Student: A lone arginine stands out in the mostly nonpolar site on this target, the sulfur reduction protein DsrE from an unclassified Candidatus Bathyarchaeota. The binder is an 85-residue minibinder.

The target sequence is: MRCTAFHIGDYMGKMLILLCDSPFHHESVEHAIELTRNSIEKGHEVDIYLMMDGVYNPMISQSGEPFHMESISDQIKKLVAMGAEISGCRVCMELRGISEVDLPPGIDIGGIFDLSDSIAEADVVLSLTGAN

The starting design is: GSPSEEDKRLMEEVKNLYARLMGDDIFEGNEDKMEKTLRKMLEVAKKSPKVKILMKVIAEMLLEIFRFYYDRVVKVLEEILKELN

Co-folded model of the target and the binder:
Amino acid sequence: MRCTAFHIGDYMGKMLILLCDSPFHHESVEHAIELTRNSIEKGHEVDIYLMMDGVYNPMISQSGEPFHMESISDQIKKLVAMGAEISGCRVCMELRGISEVDLPPGIDIGGIFDLSDSIAEADVVLSLTGAN
Amino acid sequence: GSPSEEDKRLMEEVKNLYARLMGDDIFEGNEDKMEKTLRKMLEVAKKSPKVKILMKVIAEMLLEIFRFYYDRVVKVLEEILKELN
Repeated sequence: MRCTAFHIGDYMGKMLILLCDSPFHHESVEHAIELTRNSIEKGHEVDIYLMMDGVYNPMISQSGEPFHMESISDQIKKLVAMGAEISGCRVCMELRGISEVDLPPGIDIGGIFDLSDSIAEADVVLSLTGAN
Repeated sequence: GSPSEEDKRLMEEVKNLYARLMGDDIFEGNEDKMEKTLRKMLEVAKKSPKVKILMKVIAEMLLEIFRFYYDRVVKVLEEILKELN
């Protein structure tokens, strides 16, 4: 018996992750990446909505090479290649000076109204924030 | 309607109120109207767990936008977020 299918009931559907923490600031980003990878490998659909400081995570200018580390941005790109649907809040990005040229291919820029559709369609919604 | 249809209807209602807030209410700069619209959005959102999630995201975003411009509205948003926790 597969443990994840057992706990979800009729779940073979969609997970939505709300990610608010910036790269390398809090373990929640690493947990979101690991959860997403594992869930996709088990055949689930995963959407990630980046908001607040979470919109920094996919920025292409990040590099871990001076420290022999894989950047969060590179890990995000791998999730997109695995089929994760990743989008960022337009207002949050604009306030932070982030535009399409700062992002790798496959990261959508959307609004709260696009998020409402994702929330409505999700079987599970998980908020990973550093706030209380 | 079905539970998913009710969620869609409630989300549409919140989106319409959000459009009023960001349009006419802000254009007039009337914090009483802005507060009224926000509280109506909260009352709609309380009818469904999924709509509460949408409202929480809206409130967090609005705090970033308004934190230096509308002291009363910021306090209302903080109250809303406290209630939604």

How do the two meet?

Tutor: Every structure and outcome here is a computed prediction, with nothing measured in an experiment. The binder's third helix lays I53, L54, V57, I58, M61 and I65 along the site. At one end, binder K50 hydrogen bonds to the target backbone, and at the other, binder E64 forms a salt bridge with that arginine, R96. The binder's first helix adds M11 and K15 alongside.

Student: The first step is M11A+L54I+E64Q. How does it fare?

Tutor: It ranks far lower than the start, which remains the running best. Binder M11 covers target S116, I119 and A120, whereas alanine only grazes S116. I54 keeps the leucine's partners. Q64 still hydrogen bonds to target R96 and reaches L95, but the salt bridge is gone. Lost packing and lost charge are both plausible causes.

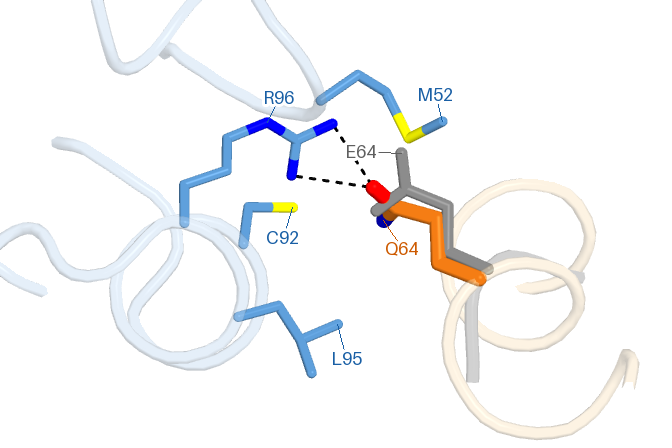
E64Q near target M52, C92, L95 and R96, with the old side chain gray, the new one orange and target residues blue. In every panel, a dashed line is a polar contact in that particular model; a bond that most other predictions lack is treated as absent in the text.

Student: What about M11L alone?

Tutor: The modelled interaction gets stronger, and this becomes the running best. Leucine rests against target A120 and gives up methionine's contacts with S116 and I119, so the contacts don't explain the gain. Perhaps a less flexible nonpolar side chain is easier to hold in place.

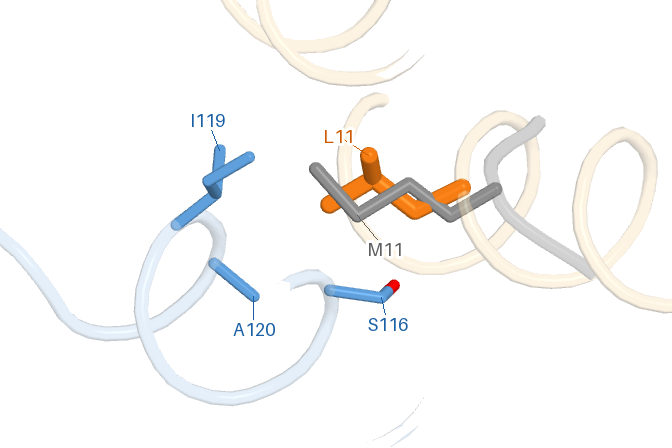
M11L beside target S116, I119 and A120.

Student: What comes of K8F+L11H+L54K?

Tutor: By the model, it is far less likely to bind, and it has no reliable placement on the target. In the running best, binder K8 makes no lasting contact, L11 touches target A120, and L54 nestles among target I112, L115, S116 and I119. Burying a lysine there is probably costly, though the other substitutions may contribute.

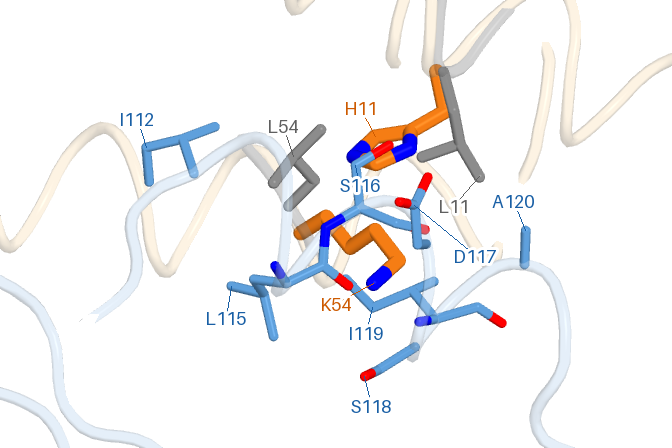
L54K and L11H, laid onto the earlier design's pose, near target I112, L115, S116, I119 and A120.

Student: And Y18N+E60R?

Tutor: That pair ranks lower. Y18, on the binder's first helix, leans on target I112, which the smaller asparagine scarcely reaches. Binder E60 lies against target M1 and M52, while arginine only brushes C20, M52, S127 and T129. Both positions lose packing, so either could be responsible.

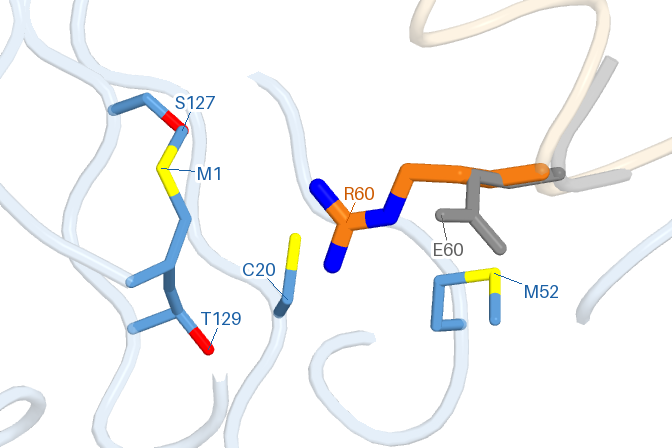
E60R among target M1, C20, M52, S127 and T129.

Student: How does L11Q do?

Tutor: It is inferior by the score. Glutamine leaves target A120 for S116, hydrogen bonding to its backbone. Meanwhile binder K15 loses target S116 and its salt bridge with D117, and binder L54 loses target L115. The new hydrogen bond apparently doesn't repay those losses, and L11 stays.

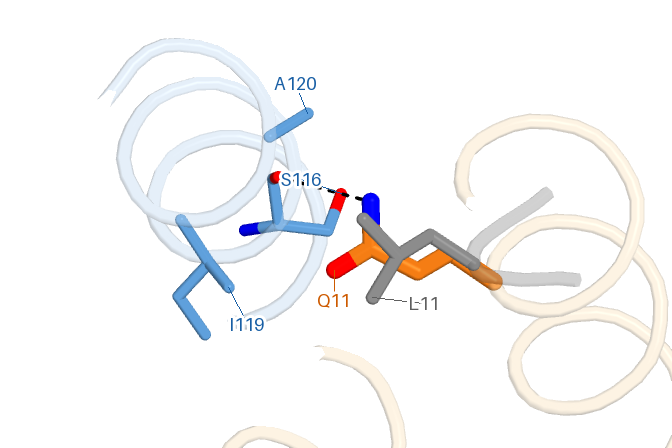
L11Q next to target S116, I119 and A120.

Student: The next step is K8R+V57M+I65L. What happens?

Tutor: It ranks higher, and all three substitutions carry forward. R8 reaches target A120, where lysine had no settled partner. M57 keeps valine's contacts with target M51 and L115 and extends to L18, on a strand. L65 holds target V91 and adds L95. Some contacts lapse: binder K50's hydrogen bond to target A120, binder I53's contact with target I119, and binder L54's with target I112. Fuller coverage of the nonpolar surface may outweigh that, but no single substitution can take the credit.

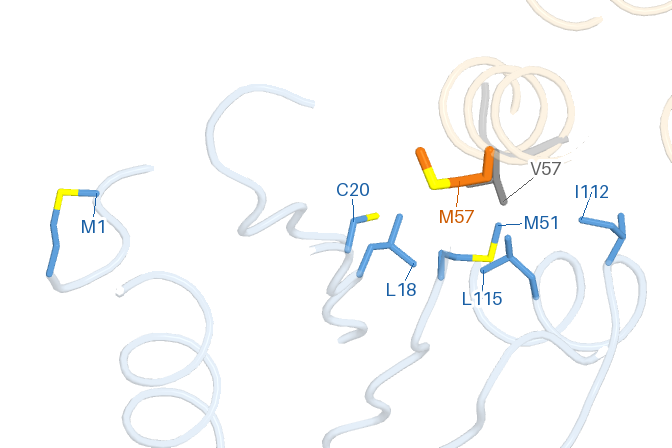
V57M with target L18, M51, L115 and their neighbours.

Student: What does L11F+Y18F+M61I do?

Tutor: The modelled interaction gets weaker. The phenylalanines keep the existing partners, target I119 and A120 for position 11 and I112 for position 18. Binder M61 spans target C89, V91 and I112, and isoleucine trades I112 for M51. Binder R8 also loses target A120. New hydrogen bonds from binder G1 and K50 don't rescue the design.

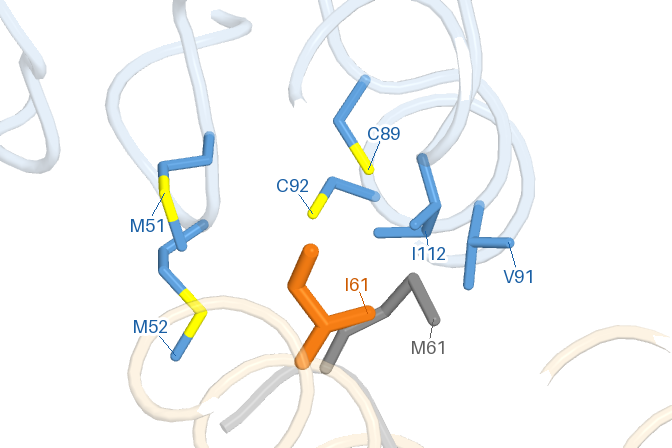
M61I amid target M51, C89, V91 and I112.

Student: Suppose the step is R8I+L11W+Y18F.

Tutor: Then the design ranks far below the running best. I8 gives up arginine's contact with target A120, while W11 and F18 keep the old partners. Binder M61 loses target I112, although binder I53 gains target I119 and binder L54 gains target I112. These modest shifts don't explain so large a drop. Tryptophan may be too bulky at position 11, but it isn't tried alone.

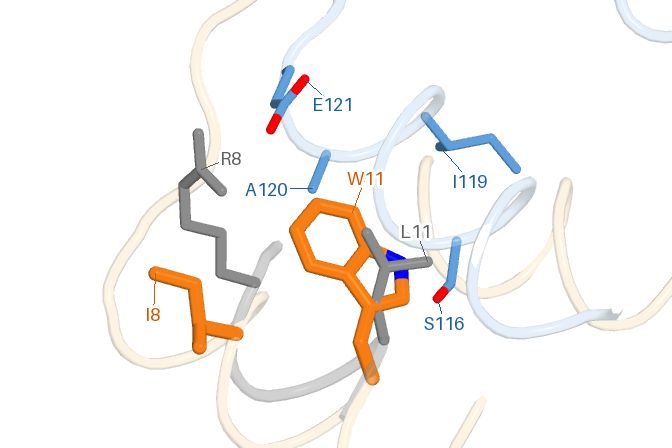
L11W and R8I facing target S116, I119, A120 and E121.

Student: And M61I by itself?

Tutor: It is less likely to bind, by the model. Isoleucine touches target M51, C89, V91 and C92 but misses I112, and binder L65 comes off target V91. Binder K50 and I53 regain contacts with target A120 and I119, respectively, to no net benefit. A likely reading is that long, unbranched methionine fits across this spot in a way that isoleucine, branched near the backbone, cannot.

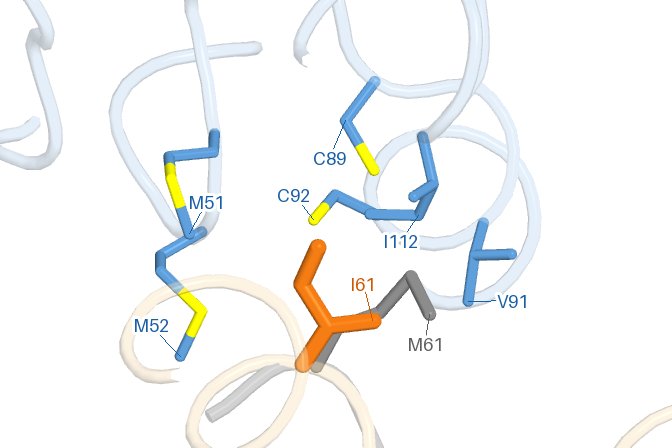
M61I with target M51, C89, V91, C92 and I112.

Student: Where does R8W+K50Y land?

Tutor: Lower in the ranking. W8 touches target A120 as arginine does. Binder K50, however, donates hydrogen bonds to the backbone of target I119 and A122, where a helix ends, and tyrosine replaces these with packing against target I8, I119 and A120. Binder I53 gains nonpolar contacts, but binder L11 loses target I119 and A120, and binder M61 loses target C89. The exposed carbonyls at a helix end suit a positive amine, so removing it may be part of the cost.

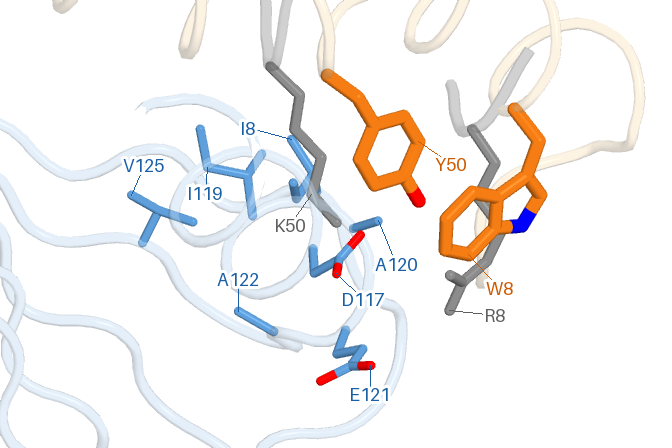
K50Y and R8W near target I8, I119, A120 and A122.

Student: What is the result of L54I+M61L+E64K?

Tutor: It is far inferior by the score, and the model finds no dependable arrangement of the complex, so there are no new contacts to read. The step alters the binder residues that cover target L115, S116 and I119 and span target C89, V91 and I112. It also turns the acidic partner of target R96 positive. Repulsion is a reasonable suspect, though not an isolated one.

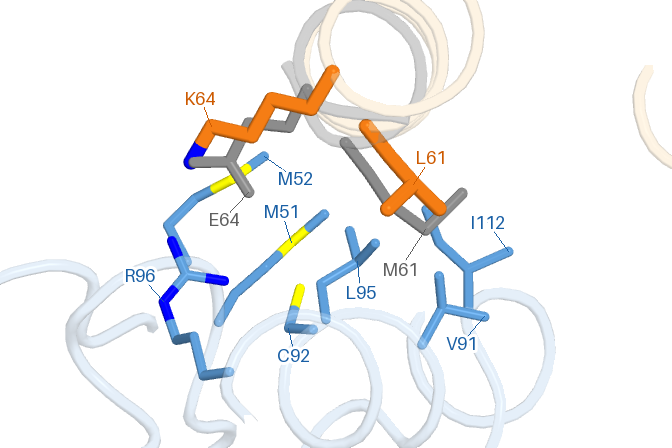
M61L and E64K with target M52, V91, R96 and I112.

Student: How about A19F+L54I+E64D?

Tutor: The modelled interaction gets much weaker, and the binder shifts on the target. D64 keeps the charge but is shorter, losing the salt bridge to target R96 and only skimming M52. I54 exchanges target L115 and S116 for I112, and F19 loses alanine's faint touch on target F113. Binder R8 gains salt bridges to target D117 and E121, while binder L11, Y18 and K50 each lose packing. Charge without reach may be insufficient at position 64, but the shift blurs the blame.

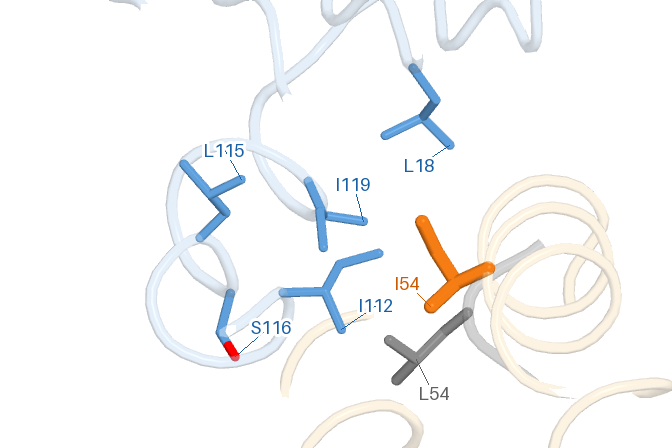
L54I among target L18, I112, L115, S116 and I119.

Student: What happens with K15T+A19R?

Tutor: This design is more likely to bind, by the model, and takes over as the running best. R19 lies against target F113, which alanine hardly reaches. T15 keeps target F113 but gives up lysine's contact with S116 and salt bridge with D117. Arginine's long chain and flat tip suit an aromatic ring, which may explain the gain, although the two substitutions aren't separated.

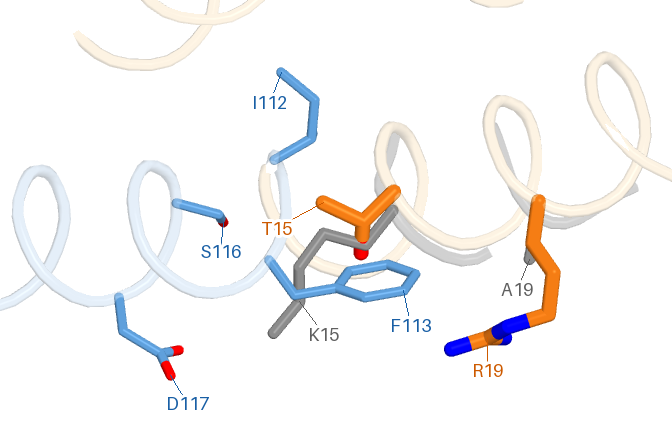
K15T and A19R beside target I112, F113, S116 and D117.

Student: And M61I+K82R on that design?

Tutor: It ranks lower. Position 82, on the binder's fourth helix, has no stable contact with the target as either residue. I61 again gains target M51 and C92 while losing I112. That matches its behaviour alone, so it is the probable cause.

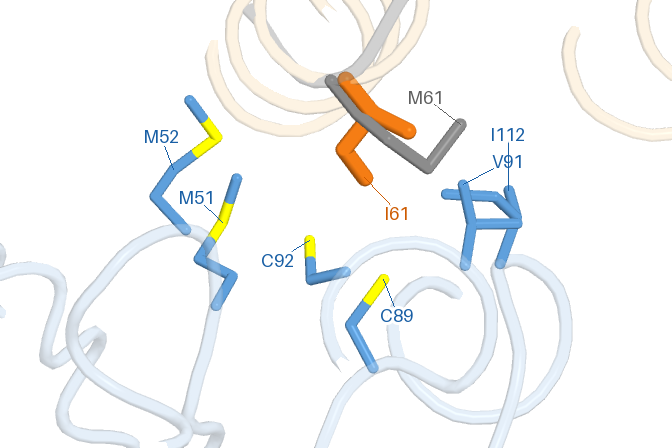
M61I surrounded by target M51, C89, V91, C92 and I112.

Student: What does L65K change?

Tutor: The ranking is about level, and the running best keeps L65. Leucine sits against target V91 and L95, whereas lysine only grazes them. Losing that packing costs little, which suggests that this end of the interface is tolerant, perhaps because the amine can stay in water.

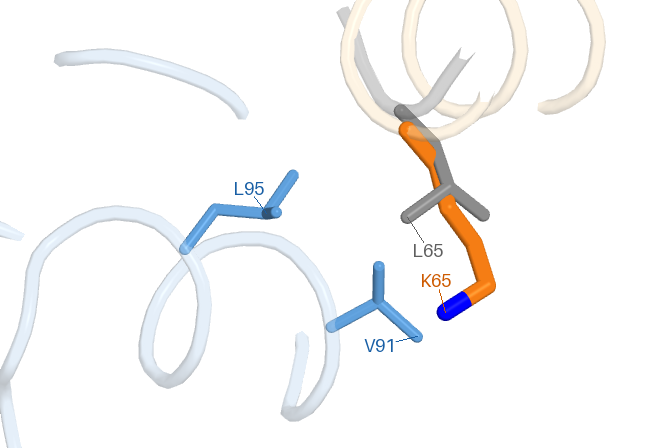
L65K next to target V91 and L95.

Student: How does E5Q+E60D+M61I fare?

Tutor: By the score, it is far inferior. Binder position 5 has no steady partner before or after. E60 rests on target M52, but the shorter aspartate only brushes M51 and M52. I61 again misses target I112, and binder E64 now lies near target D53, another negative charge. The drop exceeds those in the earlier M61I steps, so E60D may add a penalty.

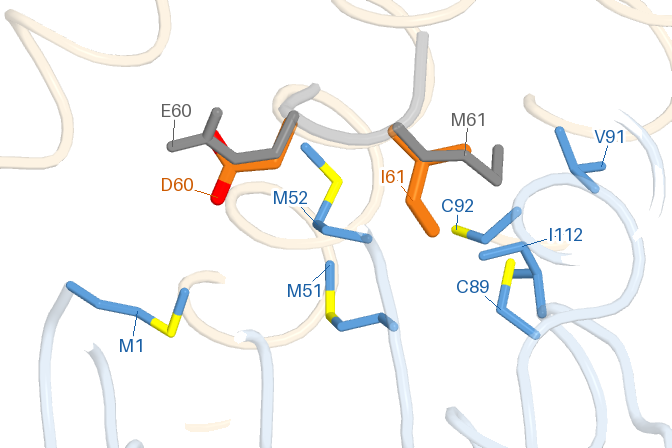
M61I and E60D near target M51, M52, C89, V91 and I112.

Student: What about E64R alone?

Tutor: The modelled interaction becomes far weaker. Arginine still lies on target M52 but cannot form the salt bridge with R96. Nearby, binder E60 loses target M52, and binder M61 moves from target C89 to M51 and C92. As a single substitution, this is the clearest evidence that position 64 matters, most likely through a charge that complements target R96.

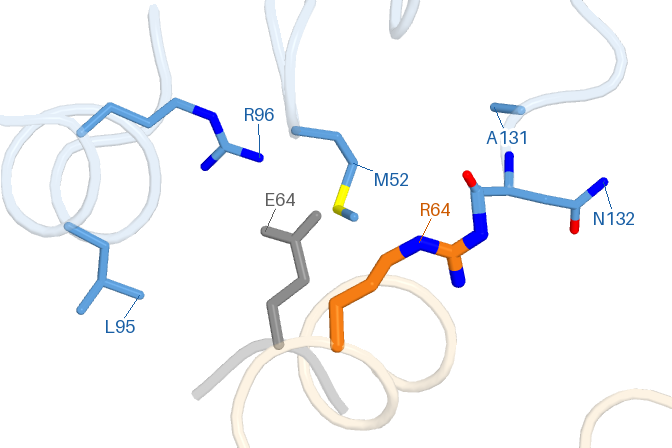
E64R facing target M52, L95 and R96.

Student: Where does K50M+M57Y+E64Y rank?

Tutor: Much lower than the running best. M50 touches target I119 and V125 but has no amine for the backbone hydrogen bonds. Y57 keeps target M51 and L115 and loses L18. Y64 keeps target M52 without the salt bridge, and binder M61 loses target C89. The polar links at both ends of the helix go at once, and the remaining packing apparently cannot make up for them.

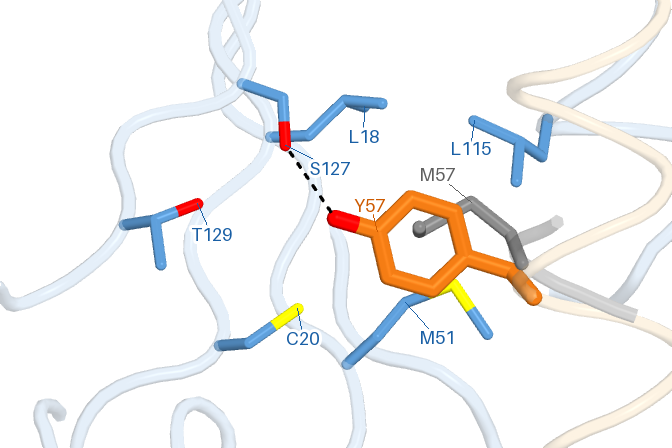
M57Y among target L18, C20, M51 and L115.

Student: And M61W?

Tutor: The model makes it less likely to bind. Tryptophan contacts target M51, M52, V91 and C92 but leaves C89 and I112. Binder L65 loses target L95, and binder E64 comes close to the like charge of target D53. Both isoleucine and tryptophan miss target I112, so methionine's shape and flexibility seem to matter more than bulk.

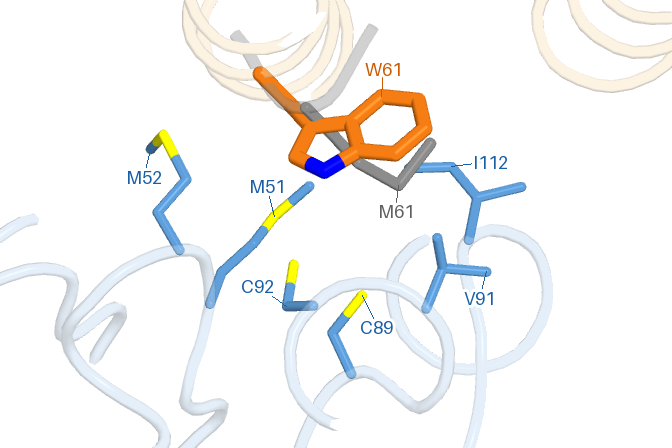
M61W with target M51, M52, C89, V91, C92 and I112.

Student: Which design is best overall?

Tutor: The one carrying K8R+M11L+K15T+A19R+V57M+I65L. It ranks far higher than the start, and its interface is predicted with confidence.

Its sequence is: GSPSEEDRRLLEEVTNLYRRLMGDDIFEGNEDKMEKTLRKMLEVAKKSPKVKILMKMIAEMLLELFRFYYDRVVKVLEEILKELN

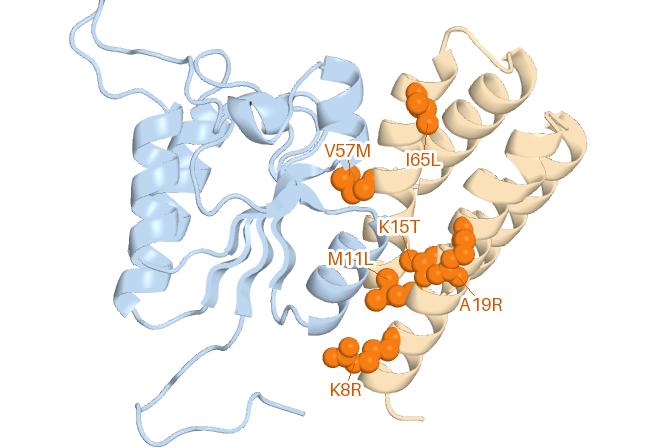
The whole final complex, with the target pale blue, the binder pale orange and the side chains that differ from the start as orange spheres.

Student: So what does this target want from a binder?

Tutor: The predictions favor a nonpolar helix face with a charged anchor at each end. Binder K50 offers its amine to the backbone of target I119, A120 and A122, and binder E64 has the charge and length to pair with target R96. Between them, they favor leucine at 54 against target L115, S116 and I119, methionine at 57 reaching target L18, and methionine at 61 spanning target C89, V91 and I112. Single substitutions support M61 and E64, while the case for K50, L54 and M57 rests on combined steps.

On the binder's first helix, they favor leucine at 11 over methionine or glutamine, with Y18 on target I112 and the T15 and R19 pair on target F113. Binder position 65 is more forgiving and accepts lysine.

They most clearly disfavor arginine at 64, isoleucine or tryptophan at 61, and glutamine at 11. With less certainty, they also argue against a buried charge at 54, shortening the glutamates at 60 and 64, and trading either anchor for a nonpolar or aromatic side chain.